An exposed phenylalanine, set in a helical stretch alongside an alanine and a tryptophan, is the most distinctive residue of this site on the target, a bacterial general stress protein with an FMN-binding split barrel domain.

The target sequence is: MHHSKPAADPEQLKKDFWKALADSPFLFLQRTGESDTAVPMSPQLDKDANSAIWFFTHKKSAFAQLGPVTATFQGKGHDMFARFDGTLAVETSQERFDQFWNNFVEAWYDEGKNDPDLLFLRMDLGNAEIWNGDIGLINTAKMALGMYVEPAAEKQHVKETAL

The starting design is an 85-residue minibinder: MAKSRKEELLEELEEELESFARELRRRGIDAKFEKVRVGGTTIYFLEVETPSGRFYPFGFASSYDEDDLEMMLVALRKFRAKILR

A model of the two together, with the target as the first chain:
């Protein structure tokens, strides 16, 4: 049976995106407009937060400059692809830090939580393009994943001309 | 036919990461090695499921250059030693 919706439903595609990301939280992150900076990253996710994702990294990473980034995501089953933008900032919440900190994260940092190279970032999500190929059909939509929504024309211009 | 240094590093990293996942499973940790192909790039990673959630504590890509792959191999061995102690 074909999906009950004949055209792309942005709210359903948004739900499908978050489910797919949670099932396989692995993406390419790059500074916006600089595709040669794309690296694989695994975000930390909170199922109750739908406007941000988090990263542990190092101060020497390409992302220490913060600011505009673009993520590319392919779902585990290869039936969903997304490209979405956002803004990196330092996460200052100790509660969020403690939520995501564990032995595996600690193993990257020789001095643990006090490692001078530790950088804990939040990506505040912006707009996305989502493709979902279900049952031989491709559904696409552009939508905001976070609180801020840019007009579609301006988003496309910024995506093509950023950095 | 001789393998390039990069191919050797990728094979060694894959073997070591897969072996690490098996050892974690022997210790009761729900871990598995996975790889996925995205375009011309293969991503290799460790997936761990805990009561607090699923996460990916280690990974690398076939697009990394030789120097970065050498660093990842050193990092993997250090990471493995810290976790298994």
């Amino acid at each position: 049976m074909h999906h009950s919706k004949p055209a792309a439903d942005p709210e359903q595609l948004k739900k499908d995106f978050w489910k797919a990301l949670a099932d396989s939280p692995f993406l390419f992150l790059q500074r916006t407009g600089e595709s040669d900076t794309a690296v694989p990253m695994s975000p930390q996710l909170d199922k109750d937060a739908n406007s941000a994702i988090w990263f542990f990294t190092h101060k020497k990473s390409a992302f220490a400059q913060l600011g505009p980034v673009t993520a590319t995501f392919q779902g585990k089953g290869h039936d969903m692809f997304a490209r979405f933008d956002g803004t990196l900032a330092v996460e200052t919440s100790q509660e969020r830090f403690d939520q995501f900190w564990n032995n595996f994260v600690e193993a990257w940092y020789d001095e643990g939580k006090n490692d001078p190279d530790l950088l804990f970032l939040r990506m505040d999500l912006g707009n996305a393009e989502i493709w979902n190929g279900d049952i031989g059909l491709i559904n696409t939509a552009k939508m905001a994943l976070g609180m801020y929504v840019e007009p579609a024309a301006e988003k496309q211009h910024v995506k093509e001309t950023a950095l | 036919m001789a393998k390039s240094r990069k191919e050797e590093l990728l094979e060694e990293l894959e073997e070591e990461l897969e072996s690490f996942a098996r050892e974690l499973r022997r210790r009761g940790i729900d871990a598995k090695f996975e790889k996925v192909r995205v375009g011309g790039t293969t991503i290799y990673f460790l997936e761990v499921e805990t009561p607090s959630g699923r996460f990916y504590p280690f990974g690398f890509a076939s697009s990394y250059d030789e120097d970065d792959l050498e660093m990842m191999l050193v990092a993997l061995r250090k990471f493995r030693a810290k976790i298994l102690r």

That phenylalanine, target F104, forms a hydrophobic patch with A107 and W108, facing the binder's second helix and a loop. Target F26 and F28 meet the binder's strands, while target K76 and D110 offer charged partners. All structures and binding outcomes here are computed rather than measured. Each step is compared with the working design, the best obtained up to that point.

## Step 1: K82I

With K82I, the binder is expected to bind less tightly. In the second helix, K82 rests against target A107, hydrogen-bonds to its backbone and forms a salt bridge with target D110. Isoleucine can make neither polar contact, and its β-branched shape suits helices less well. The variant cannot be placed reliably, however, so the cause is uncertain. Lysine stays.

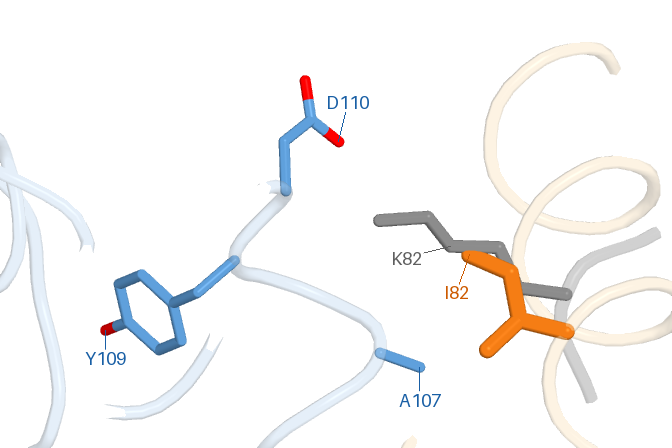
K82I near target A107, Y109 and D110, with the old side chain gray, the new one orange and target residues blue. Each close-up shows one of several predicted models, with close polar atoms joined by dashes; the discussion ignores those that don't recur across predictions.

## Step 2: F79H

If the binder carries F79H, it is predicted to bind less strongly. F79, also in the second helix, lies against target F104, A107 and W108. No dependable pose emerges for the variant, but a smaller, more polar ring is probably a poor match for this hydrophobic patch. F79 is retained.

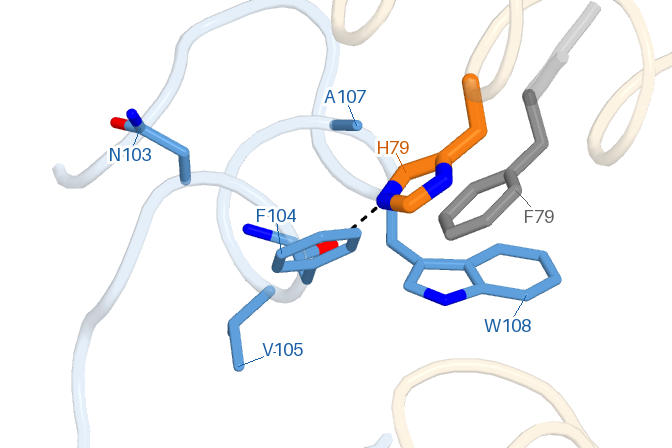
F79H beside target N103, F104, V105, A107 and W108.

## Step 3: I83K

With I83K, the modelled binder holds the target less firmly. I83, a helical turn beyond F79, contacts target F104 and A107. The variant's placement is uncertain, though lysine would plausibly bring a charge to a surface that cannot compensate for its lost hydration. The substitution is discarded.

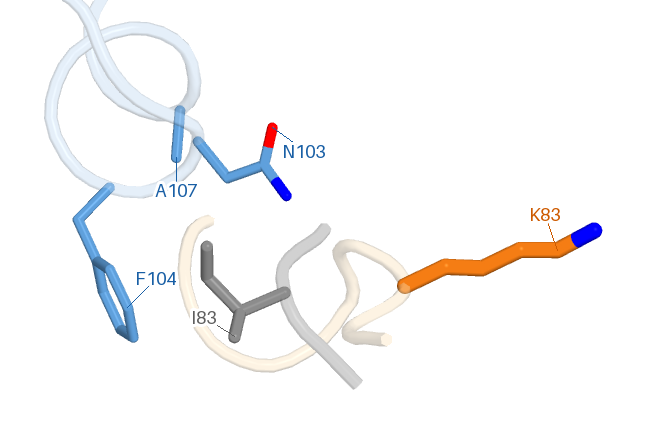
I83K laid onto the earlier pose, with target N103, F104 and A107.

## Step 4: K78E

With K78E, binding is expected to be less tight. K78 reaches from the second helix to form a salt bridge with target D110. Glutamate would turn that attraction into repulsion, a likely explanation, although there is no trustworthy pose to confirm it. The starting sequence remains the working design.

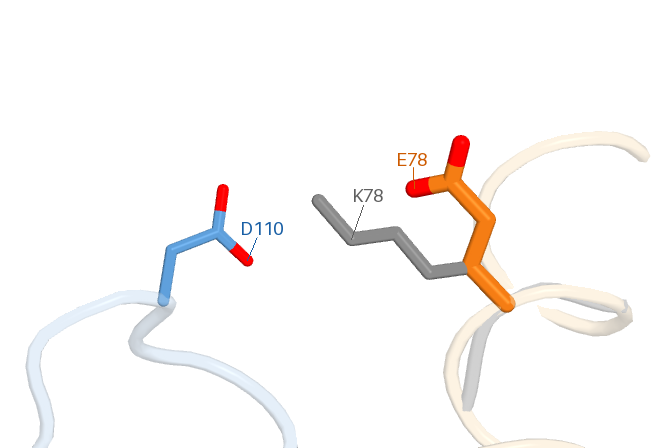
K78E laid onto the earlier pose, with target D110.

## Step 5: V48L

If V48L is introduced, the binder is predicted to bind about as strongly. Valine and leucine both touch target F104 from the second strand, suggesting that the extra carbon fits but adds little. Valine is kept.

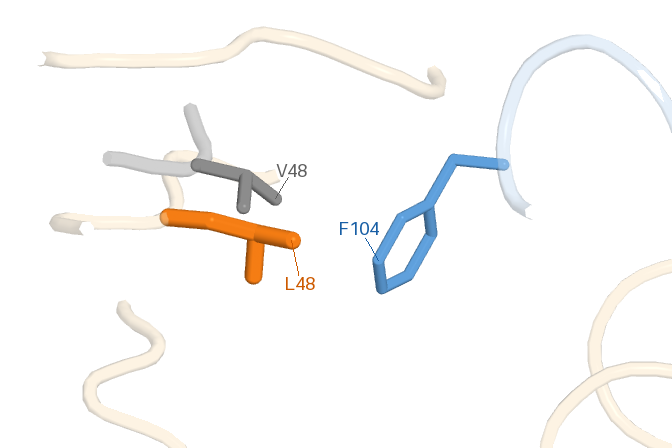
V48L beside target F104.

## Step 6: F45M

With F45M, the modelled binder holds the target far more firmly. This second-strand position contacts target F26 both before and after, but the nearby loop adjusts: binder S52 gains contact with target F100, binder R54 meets target P25, and binder F55 exchanges target N102 for S42. Flexible methionine may fit against F26 more easily than a rigid ring, letting the rest of the interface settle. This variant becomes the working design.

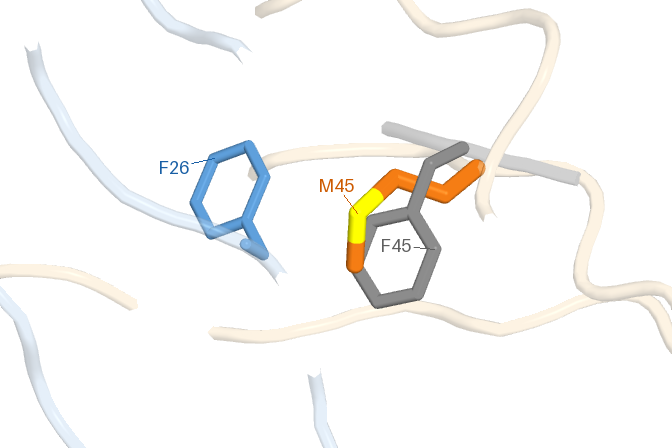
F45M beside target F26.

## Step 7: K82R

With K82R, the binder is expected to bind about as tightly as the new working design. Arginine preserves lysine's packing and backbone hydrogen bond at target A107, along with the salt bridge to target D110. It also leans against D110, and binder E34 pairs with target K76, without evident net benefit. Lysine remains.

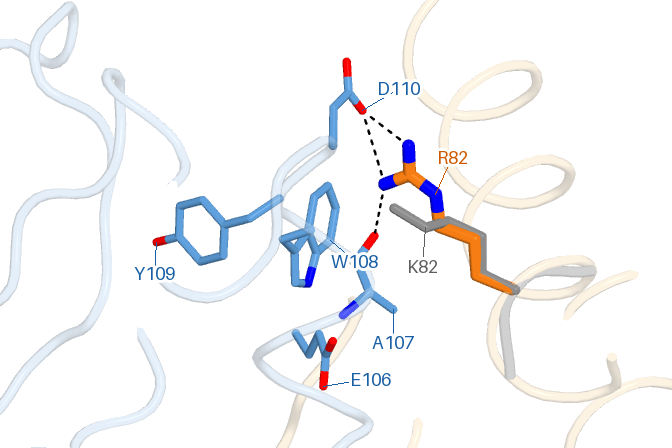
K82R with target E106, A107, W108, Y109 and D110.

## Step 8: P57Y

If the binder carries P57Y, it is predicted to bind far less strongly. In the binder's loop, P57 sits against target F104 and makes a backbone hydrogen bond to target W108. Tyrosine keeps both, adding a hydrogen bond to target N102 and contact with V105. Meanwhile, binder F55 trades target V105 for P43, and binder E34 pairs with target K76.

These contacts do not explain so large a loss. Proline may hold the loop in a shape that a bulky residue with a freer backbone cannot maintain. It is retained.

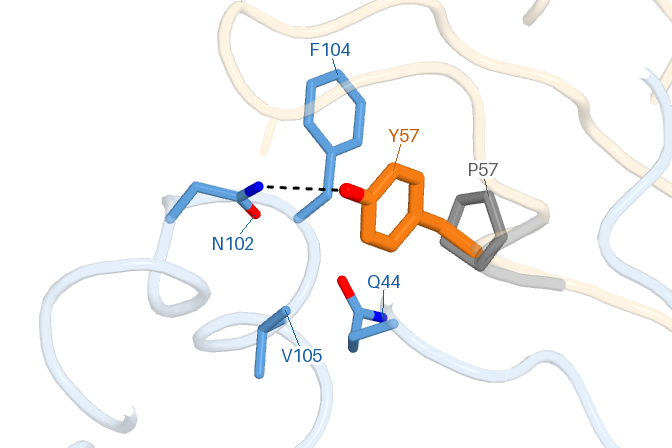
P57Y among target Q44, N102, F104 and V105.

## Step 9: E47F

With E47F, the computed hold on the target is less firm. E47, in the second strand, forms a salt bridge with target K76, whereas phenylalanine only grazes K76 and D23. Elsewhere, binder E34 pairs with K76, binder Y56 hydrogen-bonds to target S24, and binder R54 settles against D23, no longer close to the like charge of K76. These changes apparently fail to offset the lost salt bridge, and glutamate stays.

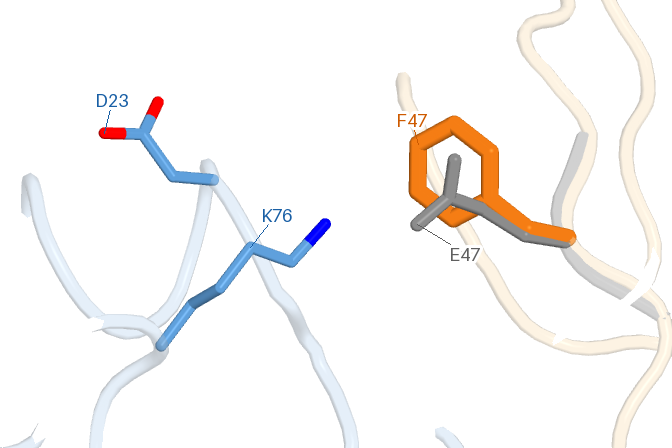
E47F with target D23 and K76, the old binder laid onto the new pose.

## Step 10: I83L

With I83L, binding is expected to be about as tight. Leucine maintains the helix's contacts with target F104 and A107 and also reaches N103. Taken with I83K, this suggests that hydrophobic character matters more here than exact shape. The working design is unchanged.

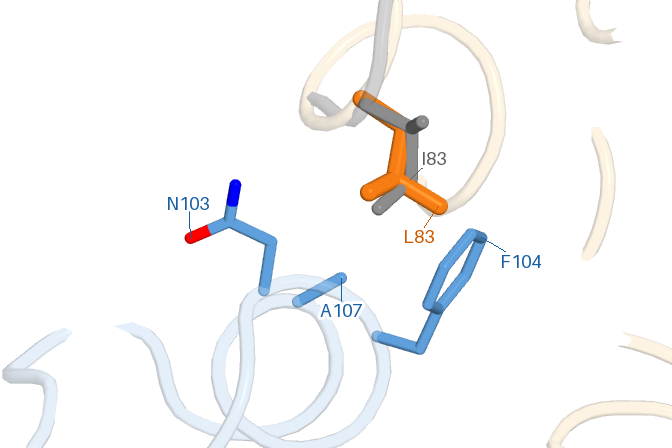
I83L beside target N103, F104 and A107.

## Step 11: I43P

If I43P is introduced, the binder is predicted to bind less strongly. Both residues touch target F26, so the contacts offer no explanation. Proline lacks a backbone amide hydrogen and may distort the second strand, in which it sits. Isoleucine is kept.

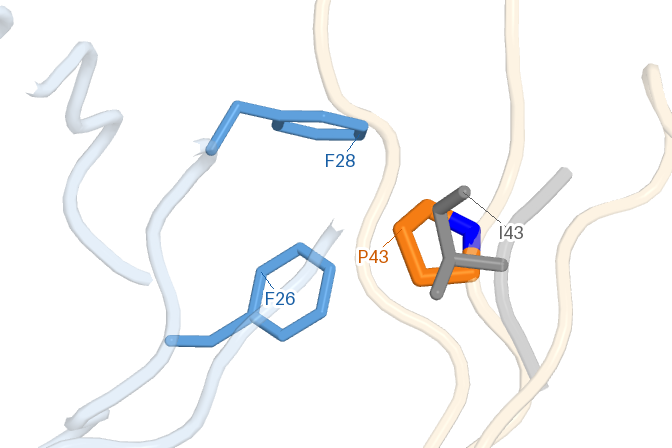
I43P near target F26 and F28.

## Step 12: K82F

With K82F, the modelled binder holds the target about as firmly. Phenylalanine gives up lysine's hydrogen bond and salt bridge and lies against target E106 and A107. The pose shifts, with binder V38 meeting target F28 and binder Y56 hydrogen-bonding to target S24. A positive charge at position 82 thus seems dispensable, and its loss alone cannot account for K82I. The substitution is not adopted.

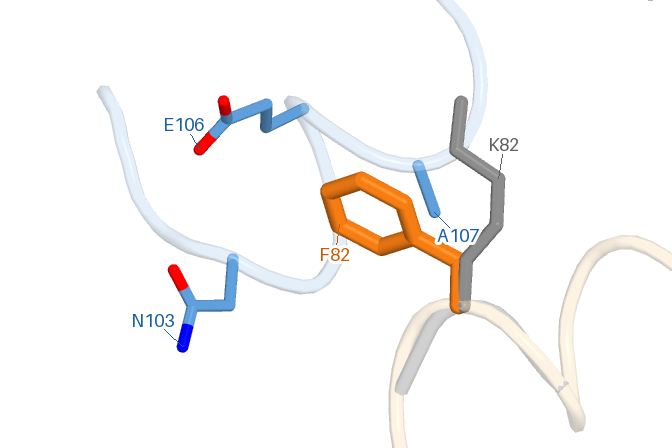
K82F with target N103, E106 and A107, the old binder laid onto the new pose.

## Step 13: R54V

With R54V, the binder is expected to bind about as tightly. Loop residue R54 forms a salt bridge with target D23, hydrogen-bonds to its backbone and touches target P25, but also lies near the positive target K76. Valine keeps only the P25 contact, while binder S52 gains a hydrogen bond to the backbone of target Q99. Lost attraction and relieved repulsion may roughly cancel. Arginine remains.

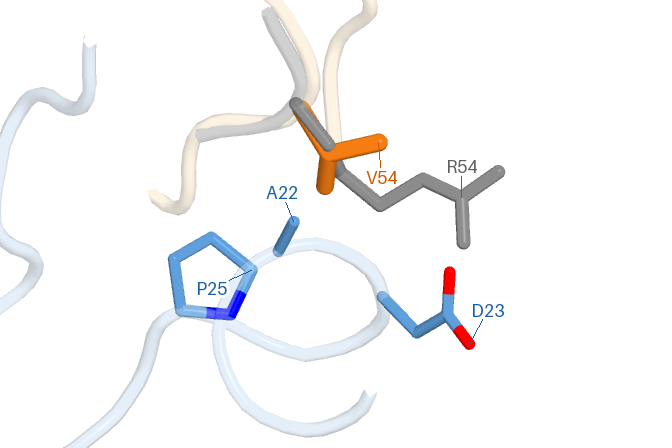
R54V with target A22, D23 and P25, the old binder laid onto the new pose.

## Step 14: V36Q

If the binder carries V36Q, it is predicted to bind more strongly. V36, in the first strand, has no stable target contact, and glutamine only brushes target S24, F26, Q74, G75 and K76. The benefit may be indirect: binder R37 gains a backbone hydrogen bond to Q74, and binder E34 a salt bridge with K76. That bridge also appears in variants that bring no improvement, so it is unlikely to be the whole explanation. V36Q joins F45M in the working design.

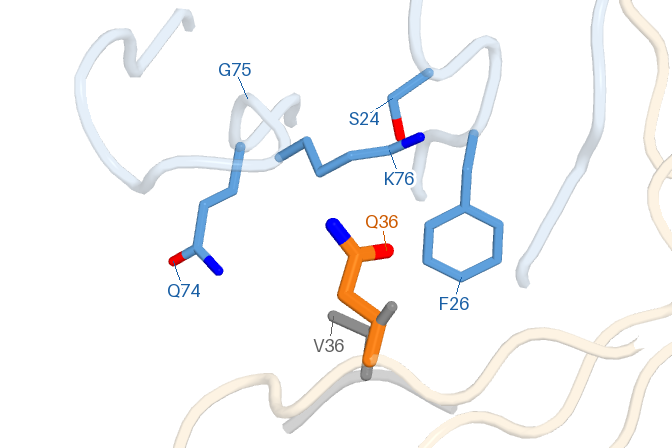
V36Q near target S24, F26, Q74, G75 and K76.

## Step 15: V38Y

With V38Y, the computed hold on the target is about as firm. V38 contacts target F28 from the first strand. Tyrosine extends this to target F26 and Q74 and hydrogen-bonds to the Q74 backbone, but the cost of ordering and dehydrating a larger side chain may absorb the gain. Valine stays.

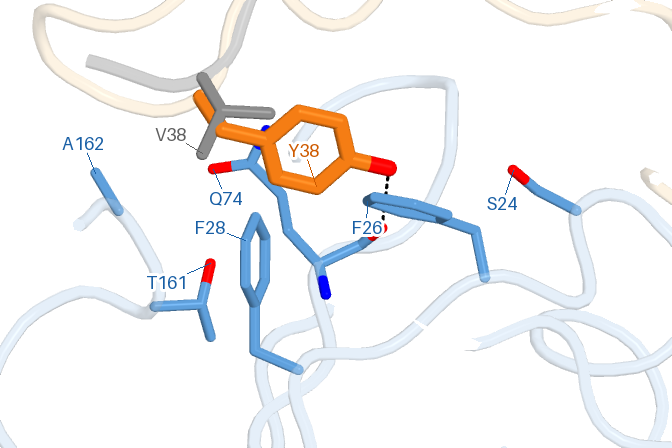
V38Y with target S24, F26, F28, Q74, T161 and A162.

## The resulting design and the target's preferences

The best design carries V36Q/F45M and is predicted to bind far more tightly than the start, with a confidently modelled interface.

Its sequence is: MAKSRKEELLEELEEELESFARELRRRGIDAKFEKQRVGGTTIYMLEVETPSGRFYPFGFASSYDEDDLEMMLVALRKFRAKILR

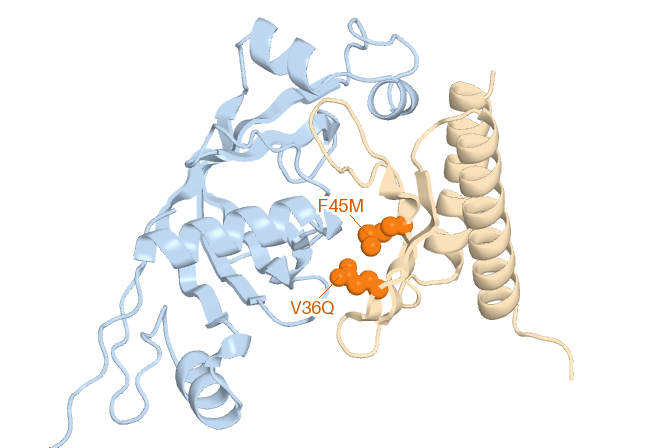
The final complex, with the target pale blue, the binder pale orange and the V36Q/F45M side chains as orange spheres.

The predictions favor a binder that covers target F104, A107 and W108 with hydrophobic side chains: phenylalanine at binder position 79, aliphatic residues at 48 and 83, and proline at 57. Against target F26, they strongly prefer methionine to phenylalanine at 45, with isoleucine nearby at 43. Glutamine is favored over valine at 36, on the edge of the interface. Complementary charges are favored at 47, acidic opposite target K76, and at 78, basic opposite target D110.

There is more latitude at binder position 38 (valine or tyrosine), 54 (arginine or valine) and 82 (lysine, arginine or phenylalanine, though not isoleucine). The predictions argue against histidine at 79, lysine at 83, proline at 43, removing the charge at 47 or reversing it at 78, and above all against replacing the loop proline at 57 with tyrosine, despite the added contacts.